Designing a nanobody against an integrase family protein

The target, an integrase family protein from Enterobacteriaceae: MTSWLFLPARCPPQKSRRQNPPLKITTDSLFINVATRWFAVKKSSGISDVHADDIWKSLEKDVFPAIGQTPVTELKAHTLIAALEPVRARGALETLRRLTQRINKIMKFAVNSGLLDANPASTIASFSLNPCARYRRISSCAQA

The starting nanobody: EVQLVESGGGLVQAGGSLRLSCVASGIDIEDDPLAWYRQPPGNERDWVATIVRYFTFYADSVKGRFTVSRDNAKNTLYLQMNSLEPEDTATYYCWDFFNKIWGQGTLVTVSS

This is the structural model for those sequences.
């Protein structure tokens, strides 16, 4: 049910028929574009300017360079874990926790906007809180 | 009146260059996330480029040829288009993510 792949929750003007969808899913569904739409809504919710800036700067530093150019339809749990690995590797565990939560909210926004059927970030929340729990026998935890 | 106004479109030969401008009036677009979209004739509107503070992002089809930038003092968003190809023919629109407004569009036609 890709009924128009609408970006906002509101009902934008539809084309009269099924002639042309309003937007291409692969290009307008890039993580950067989805995250920016999510942030616009988040900012409208009345959070302080300081808090808004903190959220956005954390995404700019560690998330957008890794997955900003990736369509949300191509982001899987392992892709998100790999994108967060540099944060984990440098020992920034509180930053890791916050970024995981923010990515999860952005991907949930994508699901609610009709871009995805299921939130792939929902499976990584416990991973970020306990980054070695599933991988203690893997050298990646030994190197962090 | 709050609006975004695109300009700089026109007819250009393949391989040529154009610079589009999007001037905001009635609103301040400083530090807003901004984007360029384009609508080829008879097709849906496609994303082209996004600028978020210091970062720029581009559709694969325009990477290396197009550069998005802004001048906050002039309240203006720019798109420098180089090495234009006939498939770049479209009406180009600017978009302000925070104010949720579109410009009116400027037509770019690239002839072979």
């Amino acid at each position: 049910m890709t009924s128009w792949l609408f970006l906002p929750a509101r009902c934008p003007p539809q084309k009269s028929r099924r002639q042309n969808p309003p937007l291409k899913i692969t290009t307008d569904s890039l993580f950067i574009n989805v995250a920016t739409r999510w942030f616009a809504v988040k900012k409208s919710s009345g959070i302080s300017d300081v808090h808004a800036d903190d959220i956005w700067k954390s995404l700019e530093k560690d998330v957008f360079p890794a997955i900003g150019q990736t369509p949300v339809t191509e982001l899987k749990a392992h892709t998100l874990i790999a994108a967060l690995e540099p944060v984990r590797a440098r020992g920034a565990l509180e930053t890791l926790r916050r970024l995981t939560q923010r990515i999860n909210k952005i991907m949930k926004f994508a699901v609610n906007s009709g871009l995805l059927d299921a939130n792939p970030a929902s499976t990584i929340a416990s991973f970020s809180l306990n980054p070695c729990a599933r991988y203690r026998r893997i050298s990646s935890c030994a190197q962090a | 009146e709050v609006q975004l106004v695109e300009s700089g479109g026109g007819l250009v030969q393949a391989g040529g260059s154009l610079r589009l401008s999007c001037v905001a009036s009635g609103i301040d677009i400083e530090d807003d996330p901004l984007a360029w979209y384009r609508q080829p004739p008879g097709n849906e509107r496609d994303w082209v480029a996004t600028i978020v503070r210091y970062f720029t992002f581009y559709a694969d089809s325009v990477k290396g040829r197009f550069t998005v930038s802004r001048d906050n003092a002039k309240n203006t968003l720019y798109l420098q288009m180089n090495s234009l190809e006939p498939e770049d023919t479209a009406t180009y629109y600017c978009w302000d993510f925070f104010n949720k407004i579109w410009g009116q569009g400027t037509l770019v036609t690239v002839s072979s």

The site is a largely helical surface of the target with adjoining loops. In the starting model, the nanobody's CDR2 faces target Ile32, Trp56, Glu60 and Phe64, its CDR3 lies along target Thr36 to Lys43, and its framework reaches target Leu23 to Asn33. Numbering runs sequentially along each chain, without an antibody scheme. Every structure and binding effect here is a computer prediction, and none has been measured.

Each variant is built on the current lead, initially the starting nanobody, and replaces it only if predicted to bind better. Substitutions are always in the nanobody.

1. Q: Thr50 hydrogen-bonds to target Asn33, and Phe57 rests against target Ile32, Phe64 and Gly68. What happens when these CDR2 residues change, threonine 50 to valine and phenylalanine 57 to leucine? A: Predicted binding is weaker. The variant cannot be placed reliably, so its contacts are unknown. Valine lacks a hydroxyl and leucine covers less surface than a ring, and either difference could matter.

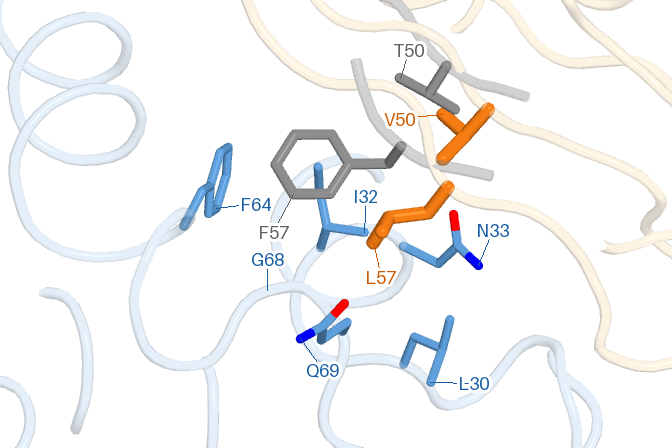
Threonine 50 to valine and phenylalanine 57 to leucine near target Ile32, Asn33 and Phe64, with old side chains gray, new ones orange and target residues blue. These views use one predicted model apiece and draw its polar contacts as dashes; the text goes by what most predictions agree on, which may be fewer bonds.

2. Q: Arg53 in CDR2 forms salt bridges with target Asp53 and Glu60, while Phe98 in CDR3 meets target Phe39, Ala40 and Lys43. How do arginine 53 to leucine and phenylalanine 98 to leucine fare? A: The pair is predicted to be very damaging, and no dependable pose emerges. Leucine may be too short to span either patch.

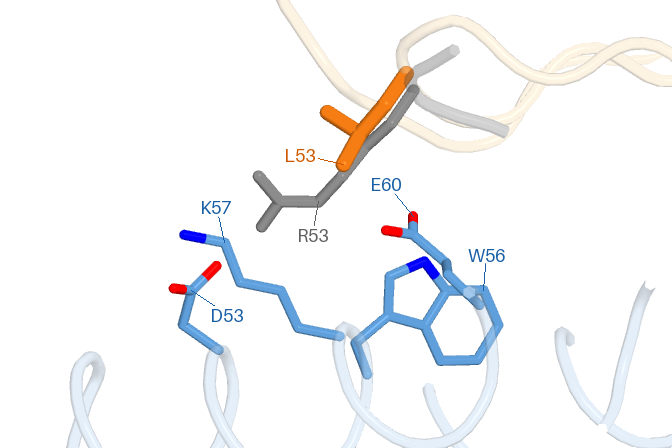
Arginine 53 to leucine, overlaid on the earlier pose beside target Asp53, Trp56 and Glu60.

3. Q: What about threonine 50 to isoleucine, at the hydrogen bond to target Asn33, with phenylalanine 55 to tyrosine, where CDR2 leans on target Glu60? A: Predicted binding is much weaker, with the docking uncertain. A bulkier, nonpolar residue may sit poorly beside the asparagine, though the two effects cannot be separated.

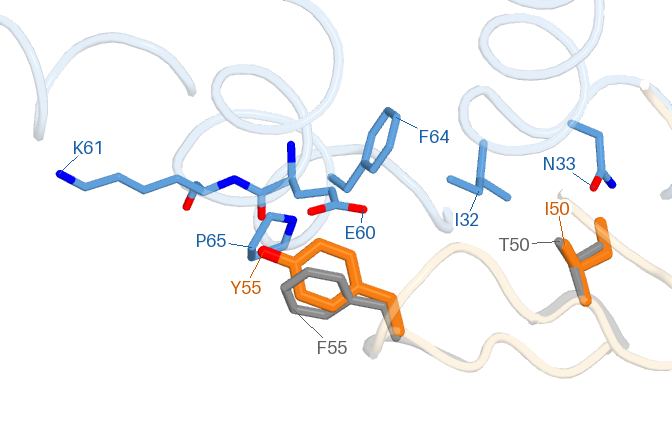
Threonine 50 to isoleucine and phenylalanine 55 to tyrosine, overlaid on the earlier pose near target Asn33 and Glu60.

4. Q: In CDR3, Phe97 lies on target Thr36 and Arg37, and Phe98 on target Phe39, Ala40 and Lys43. What follows from phenylalanine 97 to leucine and phenylalanine 98 to tryptophan? A: They are predicted to impair binding severely. Without a trustworthy model, one can only suggest that shrinking one side chain and enlarging its neighbour spoils the fit along the helix.

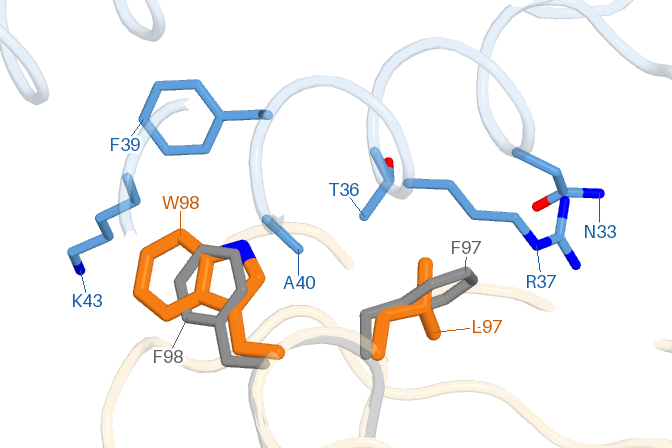
Phenylalanine 97 to leucine and phenylalanine 98 to tryptophan, overlaid on the earlier pose by target Thr36, Arg37 and Phe39.

5. Q: Phe57 touches target Ile32 and Phe64, and Phe98 touches target Phe39. What if phenylalanine 57 to leucine is combined with phenylalanine 98 to tryptophan? A: Predicted binding weakens, and the pose is unresolved. Both substitutions have appeared in other weaker variants, casting suspicion on each without isolating either.

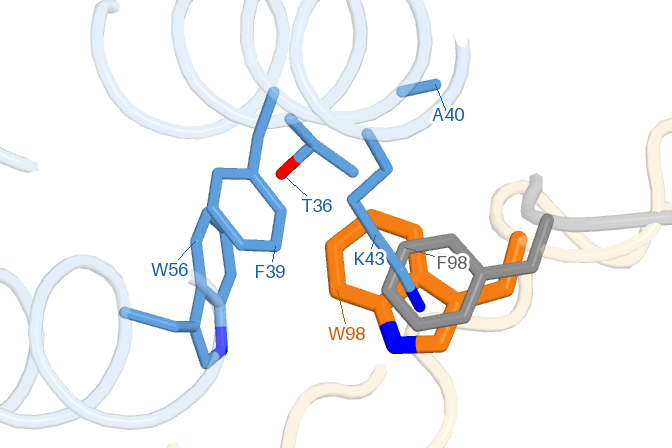
Phenylalanine 98 to tryptophan beside target Phe39, Ala40 and Lys43.

6. Q: Thr50 bonds to target Asn33, whereas Tyr58 in CDR2 only grazes target Gln69. What do threonine 50 to aspartate and tyrosine 58 to histidine do? A: This variant is predicted to be highly damaging and has no clear placement. Aspartate can accept hydrogen bonds, but partly burying its charge could be costly.

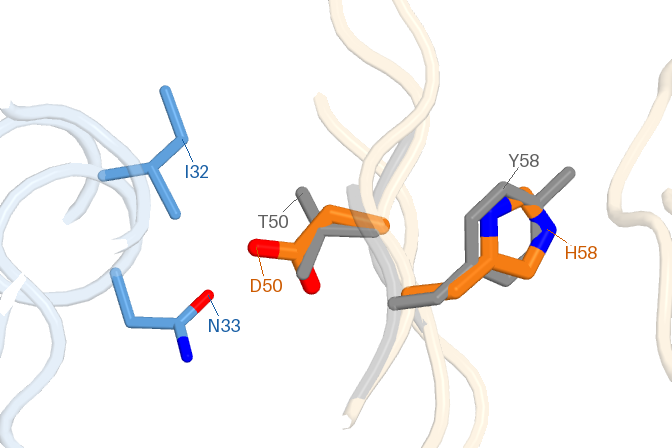
Threonine 50 to aspartate and tyrosine 58 to histidine, overlaid on the earlier pose near target Ile32 and Asn33.

7. Q: Val52 in CDR2 nestles against target Ile32 and Trp56, and Phe98 against target Phe39, Ala40 and Lys43. What is the effect of valine 52 to isoleucine with phenylalanine 98 to asparagine? A: Predicted binding is far weaker, and the new contacts cannot be read. Isoleucine may crowd its position, while small, polar asparagine would offer little nonpolar surface.

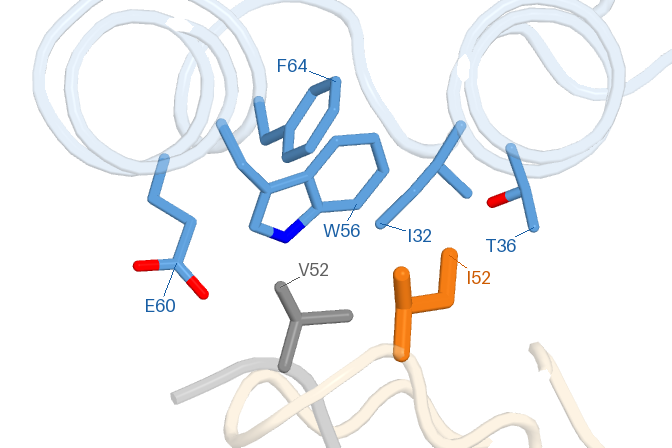
Valine 52 to isoleucine beside target Ile32 and Trp56.

8. Q: Val52 contacts target Ile32 and Trp56, and Arg53 pairs with target Asp53 and Glu60. How do valine 52 to leucine and arginine 53 to histidine compare with the current lead? A: They are predicted to impair binding, leaving the orientation in doubt. Leucine adds bulk, and histidine may offer neither arginine's reach nor a good nonpolar face.

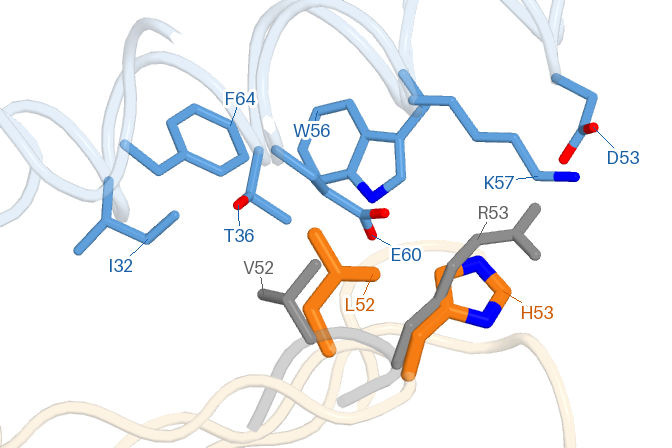
Valine 52 to leucine and arginine 53 to histidine, overlaid on the earlier pose near target Ile32, Asp53, Trp56 and Glu60.

9. Q: Phe55 rests on target Glu60, and Tyr58 brushes target Gln69. What comes of phenylalanine 55 to asparagine and tyrosine 58 to aspartate? A: The result is weaker predicted binding, with no convincing pose. Losing both rings may remove packing surface or unsettle the loop.

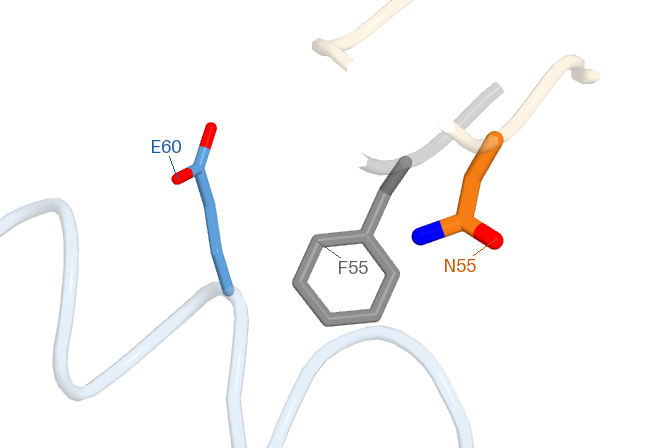
Phenylalanine 55 to asparagine beside target Glu60.

10. Q: Val52 meets target Ile32 and Trp56, and Phe97 meets target Thr36 and Arg37. What happens with valine 52 to threonine and phenylalanine 97 to tyrosine? A: The pair is predicted to be damaging, and its geometry is uncertain. Each substitution introduces a hydroxyl, which may lose water without finding a partner.

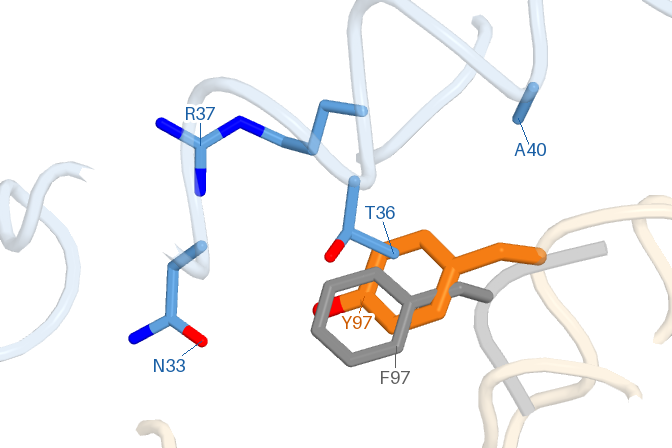
Phenylalanine 97 to tyrosine beside target Thr36 and Arg37.

11. Q: At those same contacts, what about valine 52 to isoleucine and phenylalanine 97 to isoleucine? A: Predicted binding falls sharply, and the complex cannot be modelled with confidence. Both positions stay nonpolar, so shape probably matters here as well as hydrophobicity.

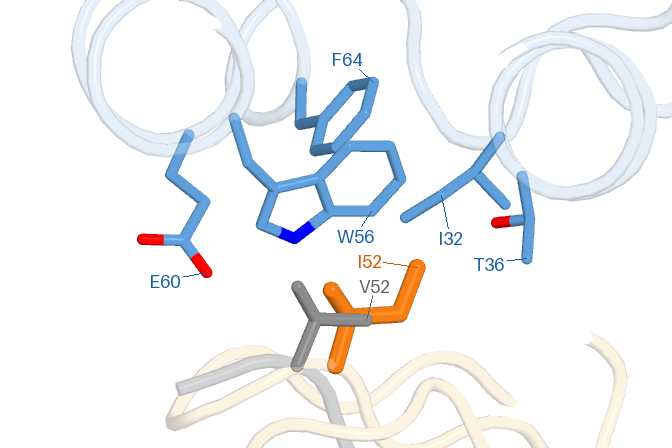
Valine 52 to isoleucine near target Ile32, Thr36 and Trp56.

12. Q: Arg53 pairs with target Asp53 and Glu60, and Phe55 also touches that glutamate. How do arginine 53 to tyrosine and phenylalanine 55 to asparagine fare? A: They are predicted to impair binding greatly. No reliable contacts are available to explain it, although asparagine 55 has now accompanied weaker predictions with different partners.

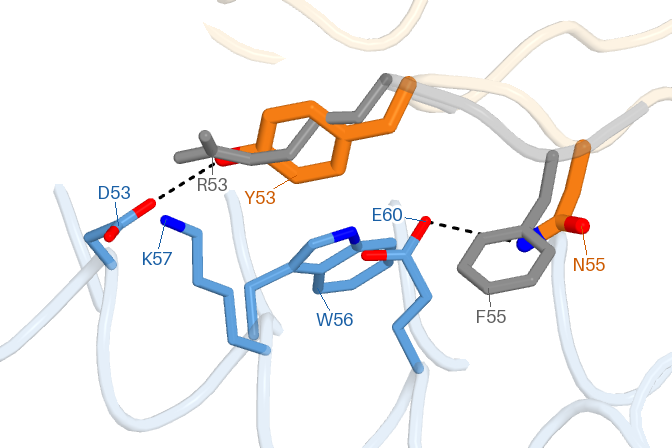
Arginine 53 to tyrosine and phenylalanine 55 to asparagine near target Asp53, Trp56 and Glu60.

13. Q: Phe55 lies on target Glu60, and Phe57 on target Ile32, Phe64 and Gly68. What follows from phenylalanine 55 to tyrosine and phenylalanine 57 to tyrosine? A: Predicted binding is much stronger, and this variant becomes the current lead. Tyr57 packs against target Ile32, Trp56, Glu60 and Phe64 and hydrogen-bonds to the tryptophan and glutamate, which Tyr55 also touches.

The pose shifts: nanobody Val52 reaches target Phe39, and the backbone of nanobody Asp31 bonds to target Lys43. The hydrogen bonds from nanobody Tyr37 to target Arg37 and from nanobody Thr50 to target Asn33 disappear, so neither seems essential. Tyr57 plausibly helps by adding polar bonds while keeping a ring on the nonpolar patch, but it is not tested alone.

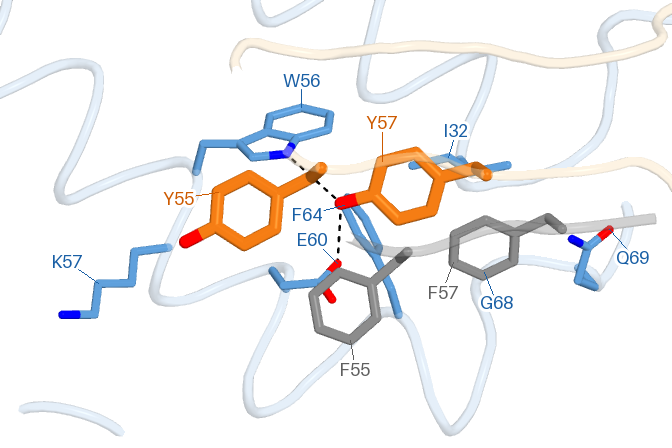
Phenylalanine 55 to tyrosine and phenylalanine 57 to tyrosine among target Ile32, Trp56, Glu60 and Phe64.

14. Q: Arg53 now packs against target Asp53 and forms a salt bridge with it, while Tyr55 contacts target Trp56 and Glu60. What do arginine 53 to phenylalanine and tyrosine 55 to phenylalanine do? A: They are predicted to be advantageous, and both carry forward. Phe53 settles against target Phe39, Ala52, Asp53 and Trp56, and Phe55 against target Trp56, Lys57 and Glu60. Framework Arg45 gains contact with target Pro21 and a backbone hydrogen bond to target Pro22.

Aromatic packing appears to make up for the lost salt bridge. Leucine, histidine and tyrosine at position 53 came with other partners and before the pose shifted, so they are not direct comparisons. The hydroxyl at position 55 seems dispensable.

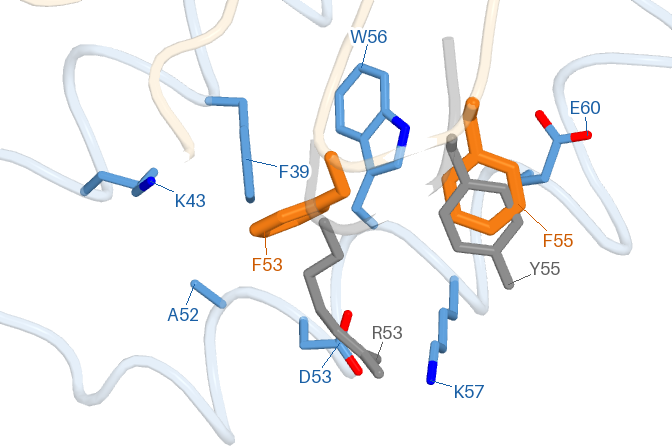
Arginine 53 to phenylalanine and tyrosine 55 to phenylalanine near target Phe39, Asp53, Trp56 and Glu60.

15. Q: Tyr58 now makes a backbone hydrogen bond to target Gln69, and Phe98 touches target Lys43 and Ser44. What is the effect of tyrosine 58 to phenylalanine and phenylalanine 98 to methionine? A: They are predicted to improve binding and join the current lead. Phe58 keeps the backbone bond, and Met98 adds target Ala40 to that position's contacts. Framework Trp47 gains packing on target Thr27, while nanobody Asp31 loses its bond to target Lys43. Long, flexible methionine may follow the helix better than a ring does, though the credit cannot be divided.

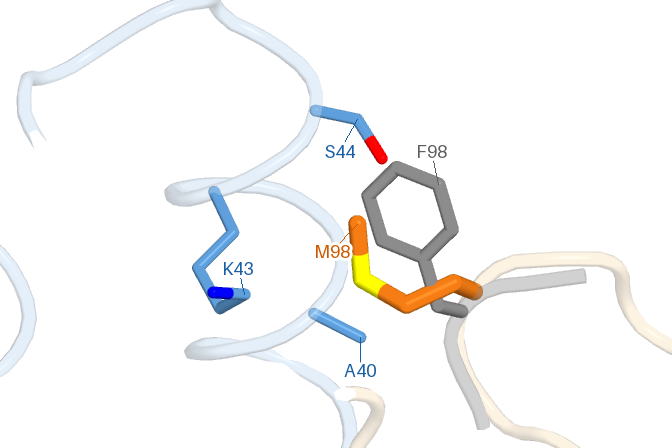
Phenylalanine 98 to methionine beside target Ala40, Lys43 and Ser44.

16. Q: Tyr54 in CDR2 has only marginal contact with target Lys57, while Tyr57 packs on target Ile32 and Phe64 and bonds to target Trp56 and Glu60. What about tyrosine 54 to aspartate and tyrosine 57 to tryptophan? A: Predicted binding is far weaker, with no credible pose. Tryptophan is larger and lacks the hydroxyl, and the aspartate might also be repelled by the target's nearby acidic residues.

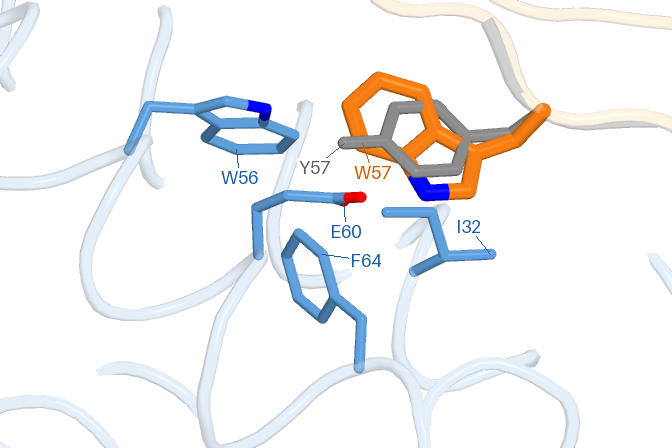
Tyrosine 57 to tryptophan, overlaid on the earlier pose among target Ile32, Trp56, Glu60 and Phe64.

17. Q: What if tyrosine 57 to tryptophan, at that same patch, accompanies phenylalanine 58 to threonine, whose backbone bonds to target Gln69? A: This is predicted to be severely damaging, and the placement is unreliable. Threonine could in principle keep a backbone bond, so the recurring tryptophan is the likelier cause, though that is unproven.

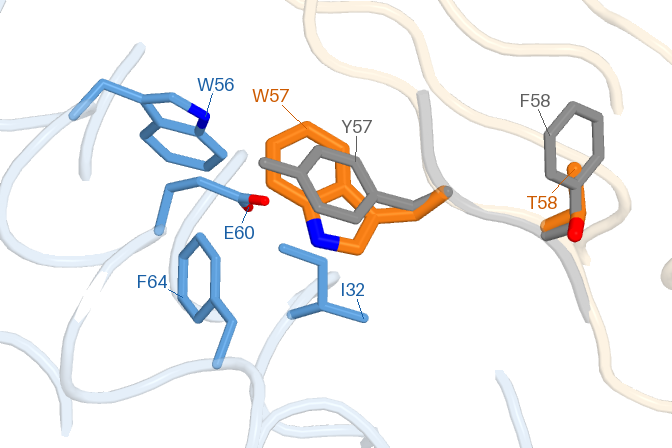
Tyrosine 57 to tryptophan and phenylalanine 58 to threonine, overlaid on the earlier pose near target Trp56, Glu60 and Phe64.

The best design overall is variant 15: EVQLVESGGGLVQAGGSLRLSCVASGIDIEDDPLAWYRQPPGNERDWVATIVFYFTYFADSVKGRFTVSRDNAKNTLYLQMNSLEPEDTATYYCWDFMNKIWGQGTLVTVSS

It differs from the start by arginine 53 to phenylalanine, phenylalanine 57 to tyrosine, tyrosine 58 to phenylalanine and phenylalanine 98 to methionine. Its interface is modelled with confidence, and its predicted binding is much stronger than the starting nanobody's.

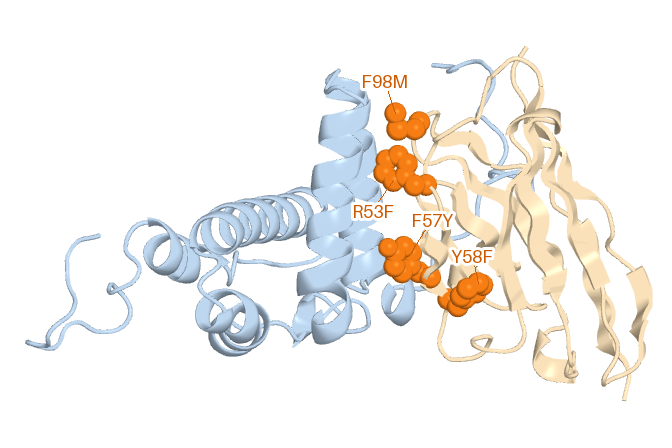
The final complex, with the target pale blue, the nanobody pale orange and side chains that differ from the start as orange spheres.

What does this target want? The predictions favor a largely aromatic CDR2 around target Trp56. This means compact valine at position 52, phenylalanine at 53 toward target Phe39, a ring at 55, and tyrosine at 57 bonding to target Trp56 and Glu60. Phenylalanine suits position 58, whose bond is through the backbone. In CDR3, they favor Phe97 on target Thr36 and Arg37, and flexible Met98 along target Ala40, Lys43 and Ser44.

The modelled framework contributes too, although it was never varied. Nanobody Tyr37 bonds to target Asp28, Glu44 and Arg45 follow the target's Pro21 to Lys24 loop, Asp46 pairs with target Lys24, and Trp47 bonds to target Asn33.

The predictions argue against the tested replacements for Thr50, Val52 and Phe97, against leucine or tryptophan at 57, and against small polar residues at 55, 58 or 98. Since all substitutions came in pairs, these cautions are less certain for any single position.